Recognition of the RelE toxin by an antibody Fv

An arginine stands on a helix near the amino terminus of the RelE toxin from Lactobacillaceae, offering a positive charge, hydrogen-bond donors and a long aliphatic stem. It marks the site approached here by an antibody Fv.

The toxin sequence is: MFDQRTAIALLGLINILENSSSLQDINALMIYNLHKLLGTKKGLYALDIGGRSSSYRLIVRPLDDNEDPTIDSENNLICFYKSIDVIRIEEVSKHYE

The starting antibody is: VH: QVQLQESGPGLVKPSETLSLTCTVSGSSIGYYDWHWVRQPPGKGLEGLGVIDDEDNTNYNSALMSRVTISKDNSKSQVSLKMSSLTAADTAVYYCARIDIGYEIGVWGQGTTVTVSS VL: DIQMTQSPSSLSASLGDRVTISCSASQGILTFLNWYQQKPDGTVKLLIYYASYLESGVPSRFSGSGSGTDYTLTISSLQPEDIATYYCQQGLSLPFTFGGGTKLEIK

Backbone model:
Amino acid sequence: MFDQRTAIALLGLINILENSSSLQDINALMIYNLHKLLGTKKGLYALDIGGRSSSYRLIVRPLDDNEDPTIDSENNLICFYKSIDVIRIEEVSKHYE
Amino acid sequence: QVQLQESGPGLVKPSETLSLTCTVSGSSIGYYDWHWVRQPPGKGLEGLGVIDDEDNTNYNSALMSRVTISKDNSKSQVSLKMSSLTAADTAVYYCARIDIGYEIGVWGQGTTVTVSS
Amino acid sequence: DIQMTQSPSSLSASLGDRVTISCSASQGILTFLNWYQQKPDGTVKLLIYYASYLESGVPSRFSGSGSGTDYTLTISSLQPEDIATYYCQQGLSLPFTFGGGTKLEIK
Repeated sequence: MFDQRTAIALLGLINILENSSSLQDINALMIYNLHKLLGTKKGLYALDIGGRSSSYRLIVRPLDDNEDPTIDSENNLICFYKSIDVIRIEEVSKHYE
Repeated sequence: QVQLQESGPGLVKPSETLSLTCTVSGSSIGYYDWHWVRQPPGKGLEGLGVIDDEDNTNYNSALMSRVTISKDNSKSQVSLKMSSLTAADTAVYYCARIDIGYEIGVWGQGTTVTVSS
Repeated sequence: DIQMTQSPSSLSASLGDRVTISCSASQGILTFLNWYQQKPDGTVKLLIYYASYLESGVPSRFSGSGSGTDYTLTISSLQPEDIATYYCQQGLSLPFTFGGGTKLEIK
């Protein structure tokens, strides 16, 4: 259950995602802290919902032109983000700090 | 409850470096982004830059060569340095906390800086 | 950088009047628009965030609206304590930028 500030922040983030051309557009905003997840969540990425003071993150999966999961095989994150114009929203994850 | 207090010299000479400190009480500085904003006499608010929880910075493009923002988490301080001062840098300087949703929810009281020979 | 334009730059109105202040962005800002009140003593407070949501403790006579590039702040019935300068600010992308301000006086 979200409080109002977090719900509005999520609404804002979804609005950004719907109006962006690539993941690099999101990364360039910087304040959403787009970053790769490791371990059992390899292939997934996280975005802060409402910045670092929020308890929640949005978990997304980059997709290729066929809408299949894809990864940064050339280890060049900026180029990878520029190549991604489709993502799948996987979950909202609570982040305890 | 959250209080931001700017401190620094009131009078500085041209070509010198301005050094301001914002002391934060009632809030962690590690979980938030921090903004410095200034207001020249009779003019509007102008953002100088932002520093995030990982010390990444983003500066106003017109000023980026002269501005440095840093944090000292152990002292609960956010600092501004601005080099090569001119009379145009005379202003009230505010520190501010960027809240959830990226609005500026908490403002300091402001400190007046005059750049004069 | 996203340019923010406010109008009018100054405004005189009578107590009880409905006051509207406009803010325009150089590109769409996806409702990431905040309003601030700066009292004559220099103190600054957040009034409205994400175009239309009131900050805690802000009187209900304040409201905000808009989308895309065009946003407004409305004071439904002007009170003496509303003497201030009002600023809009886009919160979509860094660097965050402010409108030029609207100085409100009561006549």

Residues are numbered sequentially along each chain, without an antibody numbering scheme. All structures and outcomes here come from computation, and no affinity has been measured.

At the start, that arginine, toxin Arg5, forms salt bridges with VH Glu103 and VL Glu55. VL lies along the helix from toxin Ile8 to Asn19, while VH reaches the loops around toxin Ile31 and Gly50 to Ser53. Each candidate is built on, and compared with, the best design so far, called the reference.

The first candidate is VH Tyr102→Phe/Glu103→Thr. The tyrosine rests against toxin Ile31, Tyr32, Gly50 and Gly51 and hydrogen-bonds to their backbone at Ile31 and Gly51; the glutamate pairs with Arg5. Predicted engagement improves, and this becomes the reference. Phenylalanine keeps the ring contacts, threonine hydrogen-bonds to Arg5, and VL Tyr49 and Tyr50 gain hydrogen bonds to toxin Gln4 and Asn15. Neither the hydroxyl nor this salt bridge appears essential.

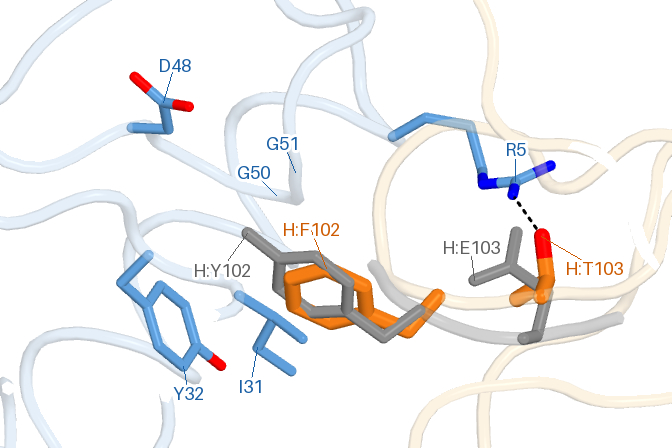
VH Tyr102→Phe/Glu103→Thr near toxin Arg5, Ile31 and Gly51, with old side chains gray, new ones orange and toxin residues blue. Each close-up shows one of several predicted models, with close polar atoms joined by dashes; a bond that most other predictions lack is treated as absent in the text.

VH Gly101→Ala with VL Leu30→Arg/Tyr53→Ser alters a glycine whose backbone bonds to toxin Gly50, a leucine against Ile16 and Asn19, and a tyrosine against Ile8. The resulting binder is predicted to grip far less firmly, and the reference stands. No reliable complex emerges, so lost helix packing cannot be distinguished from crowding at the glycine.

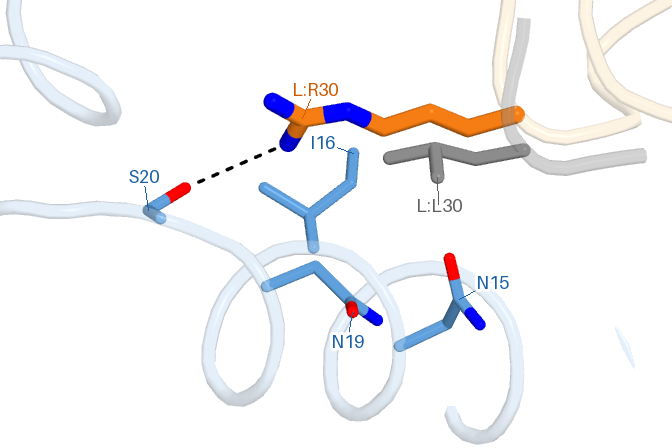
VL Leu30→Arg beside toxin Asn15, Ile16 and Asn19.

VH Phe102→Tyr with VL Phe32→His restores the hydroxyl beside toxin Ile31 and Gly51 and changes the ring covering Gly12 and Ile16. I would call the pair neutral for predicted binding, leaving the reference in place. Tyrosine recovers its backbone hydrogen bonds, and histidine covers the same helix residues. Flat rings seem to fit both places, though opposing effects could cancel.

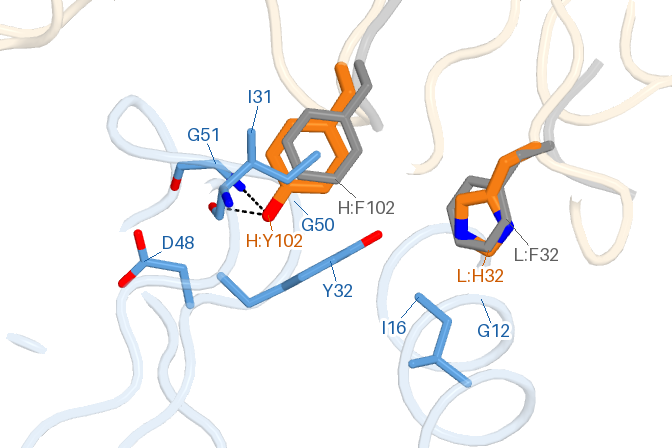
VH Phe102→Tyr and VL Phe32→His with toxin Gly12, Ile16, Ile31 and Gly51.

In VH Asp99→Leu/Phe102→Trp, the aspartate only grazes toxin Arg5, Gly50 and Ser53, while the phenylalanine spans both toxin loops. Modelled engagement falls, and the candidate is set aside. Leucine reaches Arg5, but tryptophan loses Gly50 and Gly51, and the backbone bonds of VH Ile100 and Gly101 disappear. Added bulk may displace CDR-H3.

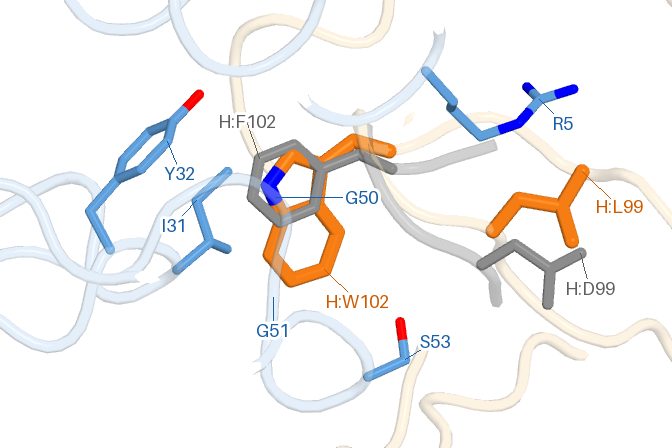
VH Asp99→Leu/Phe102→Trp near toxin Arg5, Ile31 and Gly50.

VH Asp33→Glu with VL Phe32→Leu/Leu92→Trp changes an aspartate at the fringe of toxin Arg52, the ring over Gly12, and a leucine against Ile16. The computed grip is far weaker, and the reference holds. The complex cannot be placed with confidence; reshaping both VL neighbors of Ile16 at once is a plausible cause.

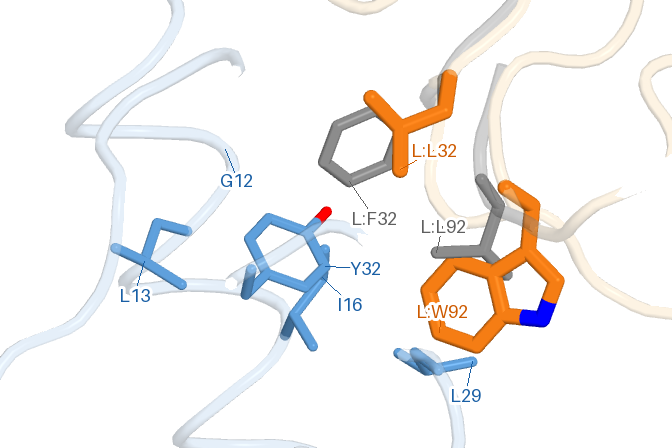
VL Phe32→Leu/Leu92→Trp around toxin Gly12, Ile16 and Leu29.

VL Leu94→Arg replaces a leucine touching toxin Ile31. I would count it a loser for predicted binding, and it is dropped. Arginine still contacts Ile31 but finds no salt bridge, so it probably brings an uncompensated charge to a nonpolar patch.

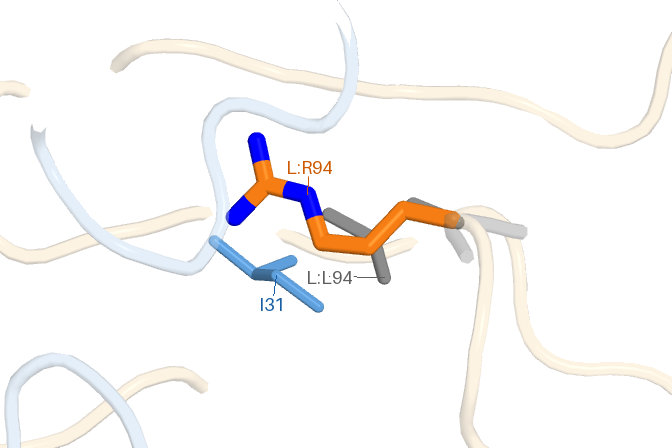
VL Leu94→Arg beside toxin Ile31.

Next comes VH Ile100→Glu/Thr103→Asn with VL Leu94→Ile. The isoleucine lies against toxin Ser53 and Ser54, the threonine bonds to Arg5, and the leucine meets Ile31. Predicted engagement declines, so the reference remains. Glutamate adds a hydrogen bond to toxin Thr6 and asparagine keeps the one to Arg5, but VL Ile94 has no lasting contact. Losing Ile31 or partly burying an acid could outweigh the gain.

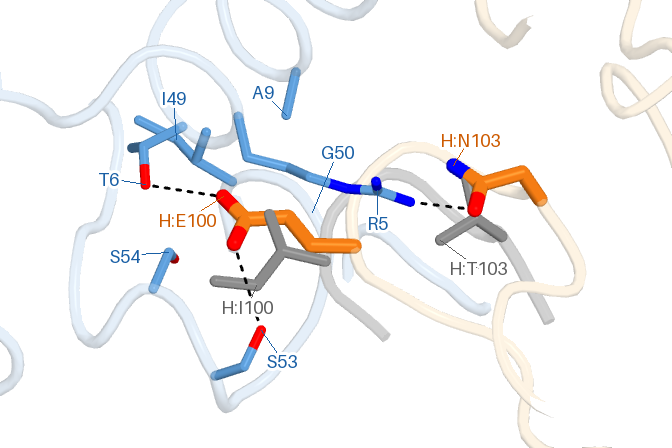
VH Ile100→Glu/Thr103→Asn near toxin Arg5, Thr6 and Ser54.

VL Phe32→Tyr adds a hydroxyl to the ring over toxin Gly12 and Ile16. This binder is expected to hold less firmly and is not kept. The hydroxyl bonds to toxin Tyr32 and the backbone of Gly12 and Leu13, so the contacts alone do not explain the loss. Perhaps it crowds the helix, or those bonds fail to repay the removal of water.

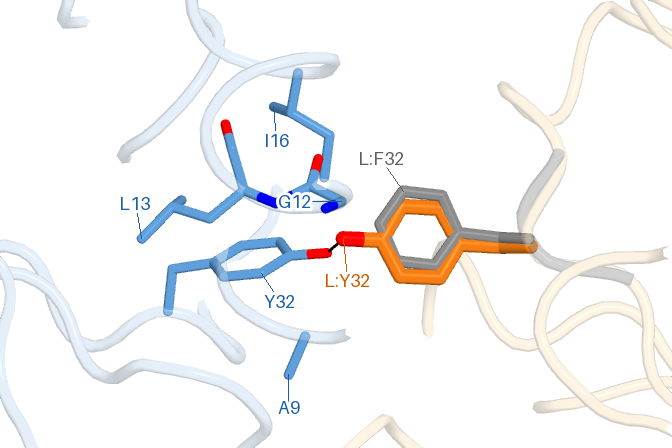
VL Phe32→Tyr with toxin Gly12, Leu13, Ile16 and Tyr32.

VH Asp53→Phe with VL Leu92→Tyr/Ser93→Lys involves a salt bridge to toxin Arg52, a contact with Ile16, and a serine just brushing Leu29. I would call it a predicted winner, and it becomes the reference. Phenylalanine lies against Arg52, tyrosine keeps Ile16, and lysine reaches Leu29, presumably with its aliphatic stem. Broader nonpolar contact may account for the gain, though no mutation is isolated.

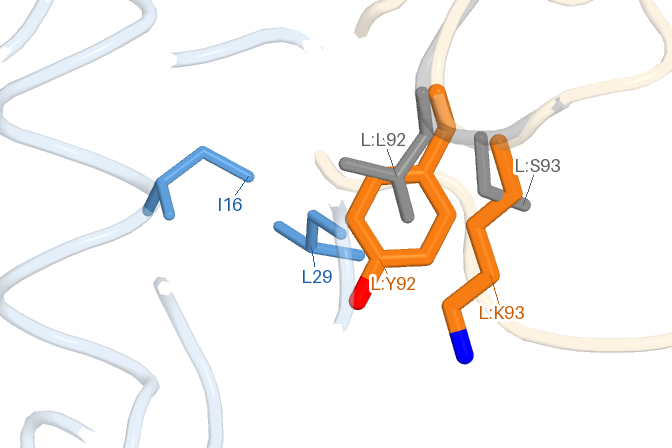
VL Leu92→Tyr/Ser93→Lys beside toxin Ile16 and Leu29.

VH Glu54→Trp/Asp99→Tyr with VL Tyr50→Asn replaces peripheral acids near toxin Arg52 and Arg5, along with a tyrosine that covers Ile8, Leu11 and Gly12 and bonds to Asn15. Modelled engagement drops sharply, and the reference is retained. No dependable binding arrangement is found. Uncovering the helix could be responsible, as could the bulky VH rings.

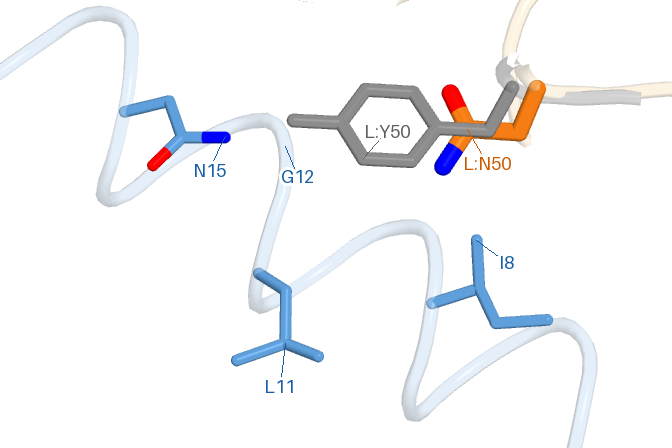
VL Tyr50→Asn near toxin Ile8, Leu11, Gly12 and Asn15.

VH Phe102→Leu with VL Glu55→Asp/Tyr92→Asp changes the ring between the toxin loops, a salt-bridge partner of Arg5, and the tyrosine on Ile16. The predicted hold is much weaker, and the candidate is discarded. The salt bridge survives, but leucine misses toxin Gly50 and Gly51, VL Asp92 scarcely reaches Ile16, and VH Gly101 loses its backbone bond. Lost packing seems the likelier cause.

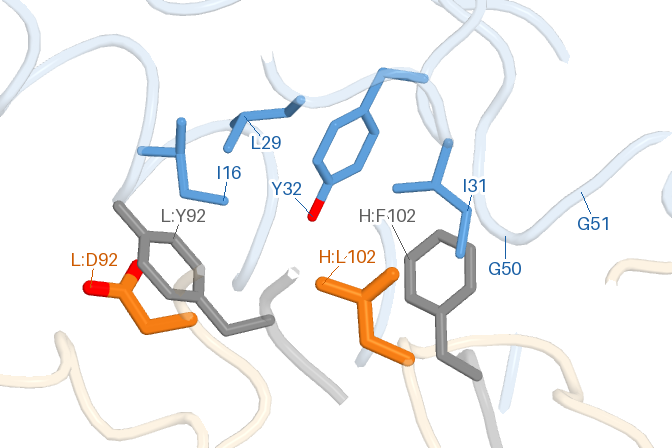
VH Phe102→Leu and VL Tyr92→Asp with toxin Ile16, Ile31, Gly50 and Gly51.

VH Asp33→Leu/Phe53→Asp with VL Thr31→Ser alters the phenylalanine against toxin Arg52 and residues that merely skirt Arg52 and Asn15. On the predictions I would call it a winner, and it is the new reference. VH Asp53 restores its salt bridge and VL Phe96 gains contact with toxin Ile31, while the new leucine and serine contribute little directly. The earlier gain therefore may have owed more to its VL mutations than to Phe53.

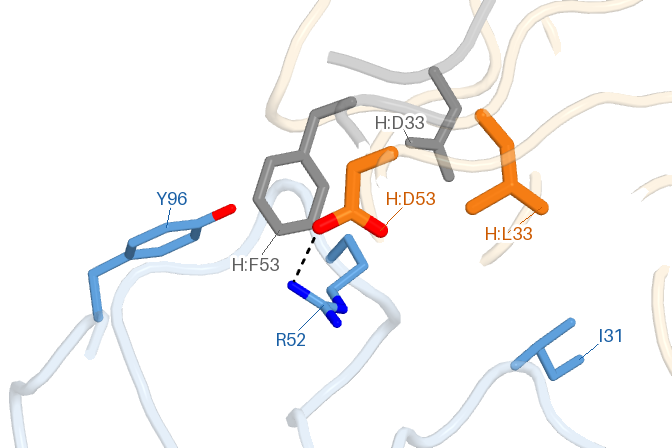
VH Asp33→Leu/Phe53→Asp near toxin Ile31 and Arg52.

VH Tyr31→Phe changes a residue that touches toxin Tyr96 and bonds, backbone to backbone, with Ser53. Computed engagement is comparable, so the tyrosine stays. The backbone bond persists and the ring now meets toxin Glu97, suggesting that the hydroxyl matters little.

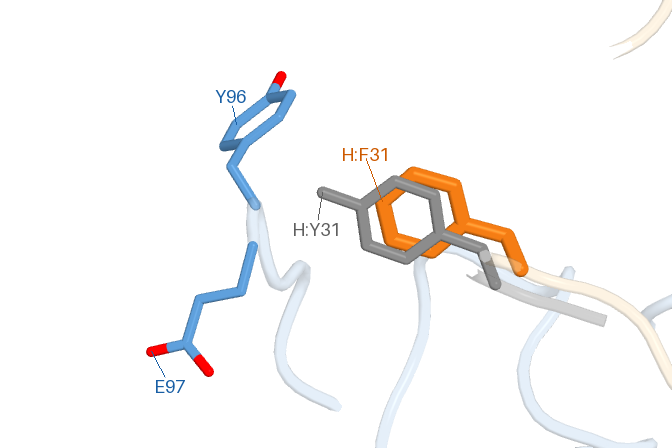
VH Tyr31→Phe beside toxin Tyr96 and Glu97.

VL Gly91→Asn adds a side chain where glycine hardly reaches toxin Ile31. The binder is predicted to grip more firmly and takes over as the reference. Asparagine makes no persistent toxin contact, and VH Ile100 loses a backbone bond to Ser53, so the contacts offer no explanation. Asparagine might steady CDR-L3 from within.

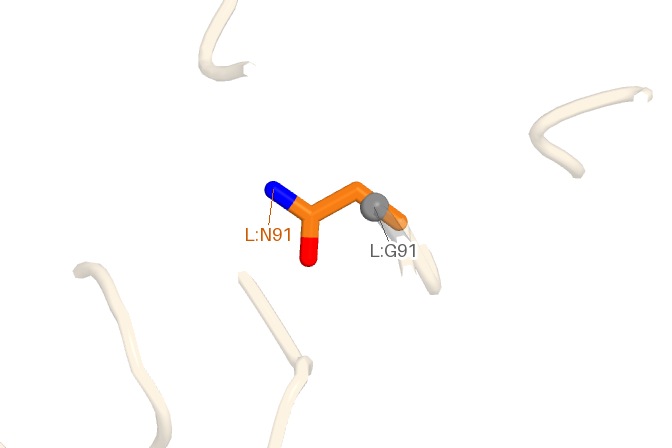
VL Gly91→Asn, with no toxin residue close enough to be drawn.

VH Asp53→Pro removes the aspartate paired with toxin Arg52. I would judge it neutral for predicted binding, and the aspartate is kept. Proline still lies against the arginine without a salt bridge, which suggests that contact here can serve as well as charge.

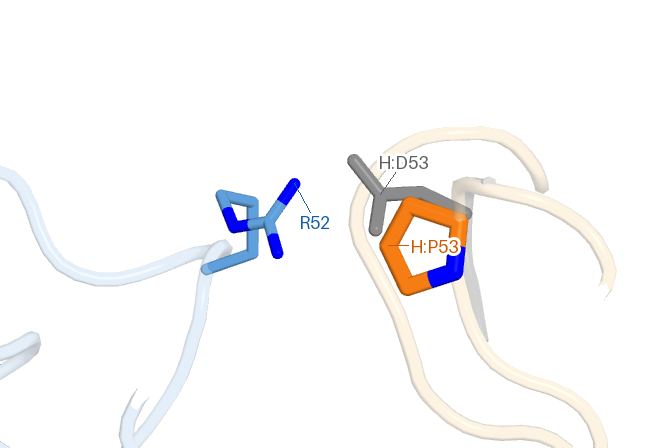
VH Asp53→Pro beside toxin Arg52.

In VH Ile100→Met/Phe102→Met with VL Tyr49→Trp, the isoleucine touches toxin Arg5, Gly50 and Ser54, the phenylalanine spans the loops, and the tyrosine covers Arg5 and Ile8 while bonding to Gln4. Predicted engagement is about level, and the reference is unchanged. Met100 extends to toxin Thr6 and Ser53, Met102 retains only Ile31 and Gly51, and tryptophan gains Ala9 but loses Gln4. Gains and losses probably balance.

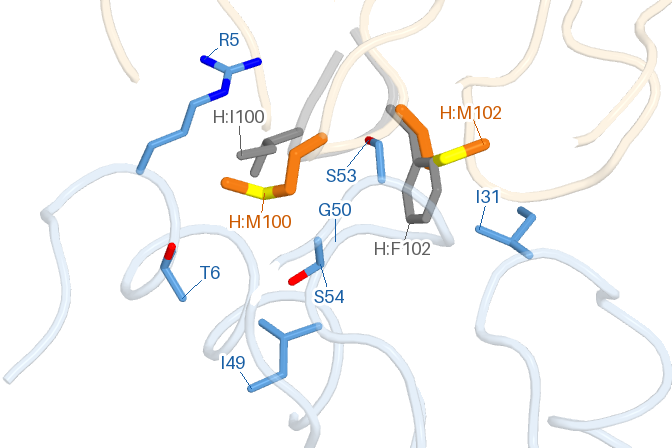
VH Ile100→Met/Phe102→Met with toxin Arg5, Thr6, Ile31 and Ser53.

VL Tyr50→Met replaces the ring that lies over toxin Ile8 and Gly12 and bonds to Asn15. The modelled grip loosens, and tyrosine is retained. Methionine keeps only Ile8, apparently lacking both the flat face to cover a glycine and the hydroxyl to engage Asn15.

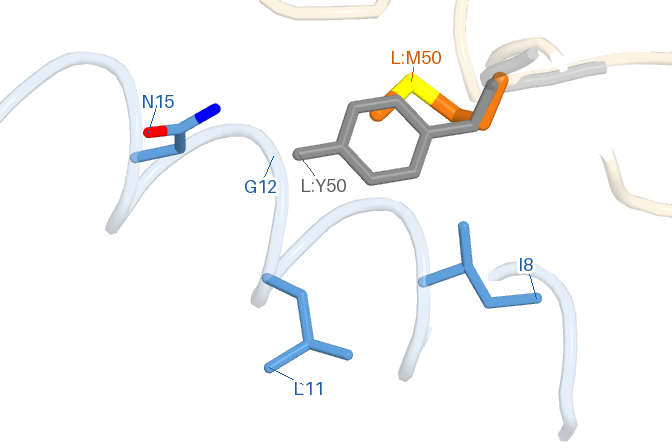
VL Tyr50→Met near toxin Ile8, Gly12 and Asn15.

VH Phe102→Gly with VL Lys93→Ser removes the ring between the toxin loops and shortens the side chain on Leu29. I would call it a heavy loser for predicted binding, and the reference stands. Both positions nearly lose touch with the toxin, and VL Leu94 and Phe96 let go of Ile31. The missing ring probably undermines the surrounding nonpolar cluster.

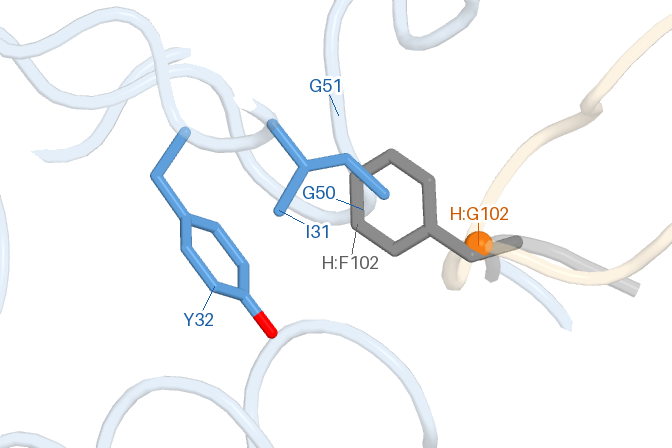
VH Phe102→Gly with toxin Ile31, Tyr32, Gly50 and Gly51.

The best design overall is the reference established by VL Gly91→Asn. It carries VH Asp33→Leu/Tyr102→Phe/Glu103→Thr and VL Thr31→Ser/Gly91→Asn/Leu92→Tyr/Ser93→Lys, and is predicted to bind far better than the start, with a confidently modelled interface.

Its sequence is: VH: QVQLQESGPGLVKPSETLSLTCTVSGSSIGYYLWHWVRQPPGKGLEGLGVIDDEDNTNYNSALMSRVTISKDNSKSQVSLKMSSLTAADTAVYYCARIDIGFTIGVWGQGTTVTVSS VL: DIQMTQSPSSLSASLGDRVTISCSASQGILSFLNWYQQKPDGTVKLLIYYASYLESGVPSRFSGSGSGTDYTLTISSLQPEDIATYYCQQNYKLPFTFGGGTKLEIK

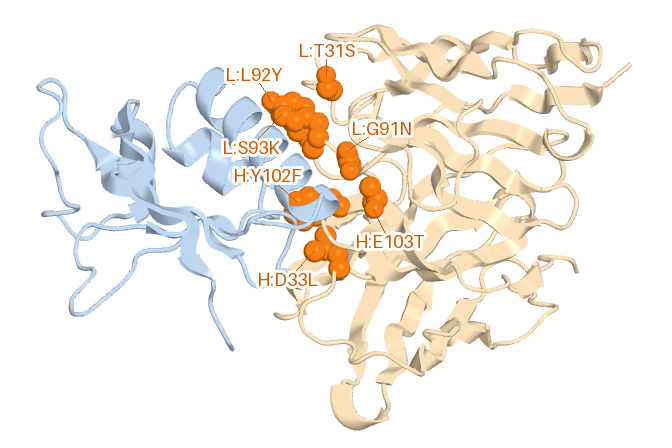
The final complex, with the toxin pale blue, the antibody pale orange and side chains that differ from the start as orange spheres.

The predictions favor a binder that covers the toxin helix with flat rings: tyrosine at VL 50 for Ile8, Gly12 and Asn15, and phenylalanine, or possibly histidine, at VL 32 for Gly12 and Ile16. Between the toxin loops they favor phenylalanine or tyrosine at VH 102, next to a Gly101 that bonds to the toxin backbone, with leucine at VL 94 against Ile31. Toxin Arg5 is well served by VL Glu55, VH Thr103 and the backbone of VH Ile100, whereas Arg52 accepts aspartate or proline at VH 53. Asparagine is preferred at VL 91, and VL Tyr92 and Lys93 suit Ile16 and Leu29, although that evidence comes from combined mutations.

The same predictions argue against tyrosine at VL 32, arginine at VL 94 and losing the ring at VL 50. Less directly, they disfavor glycine, leucine or tryptophan at VH 102 and an acid at VL 92. Added hydrogen bonds are no guarantee of predicted gain on this surface, where well-fitted nonpolar contact appears to count for more.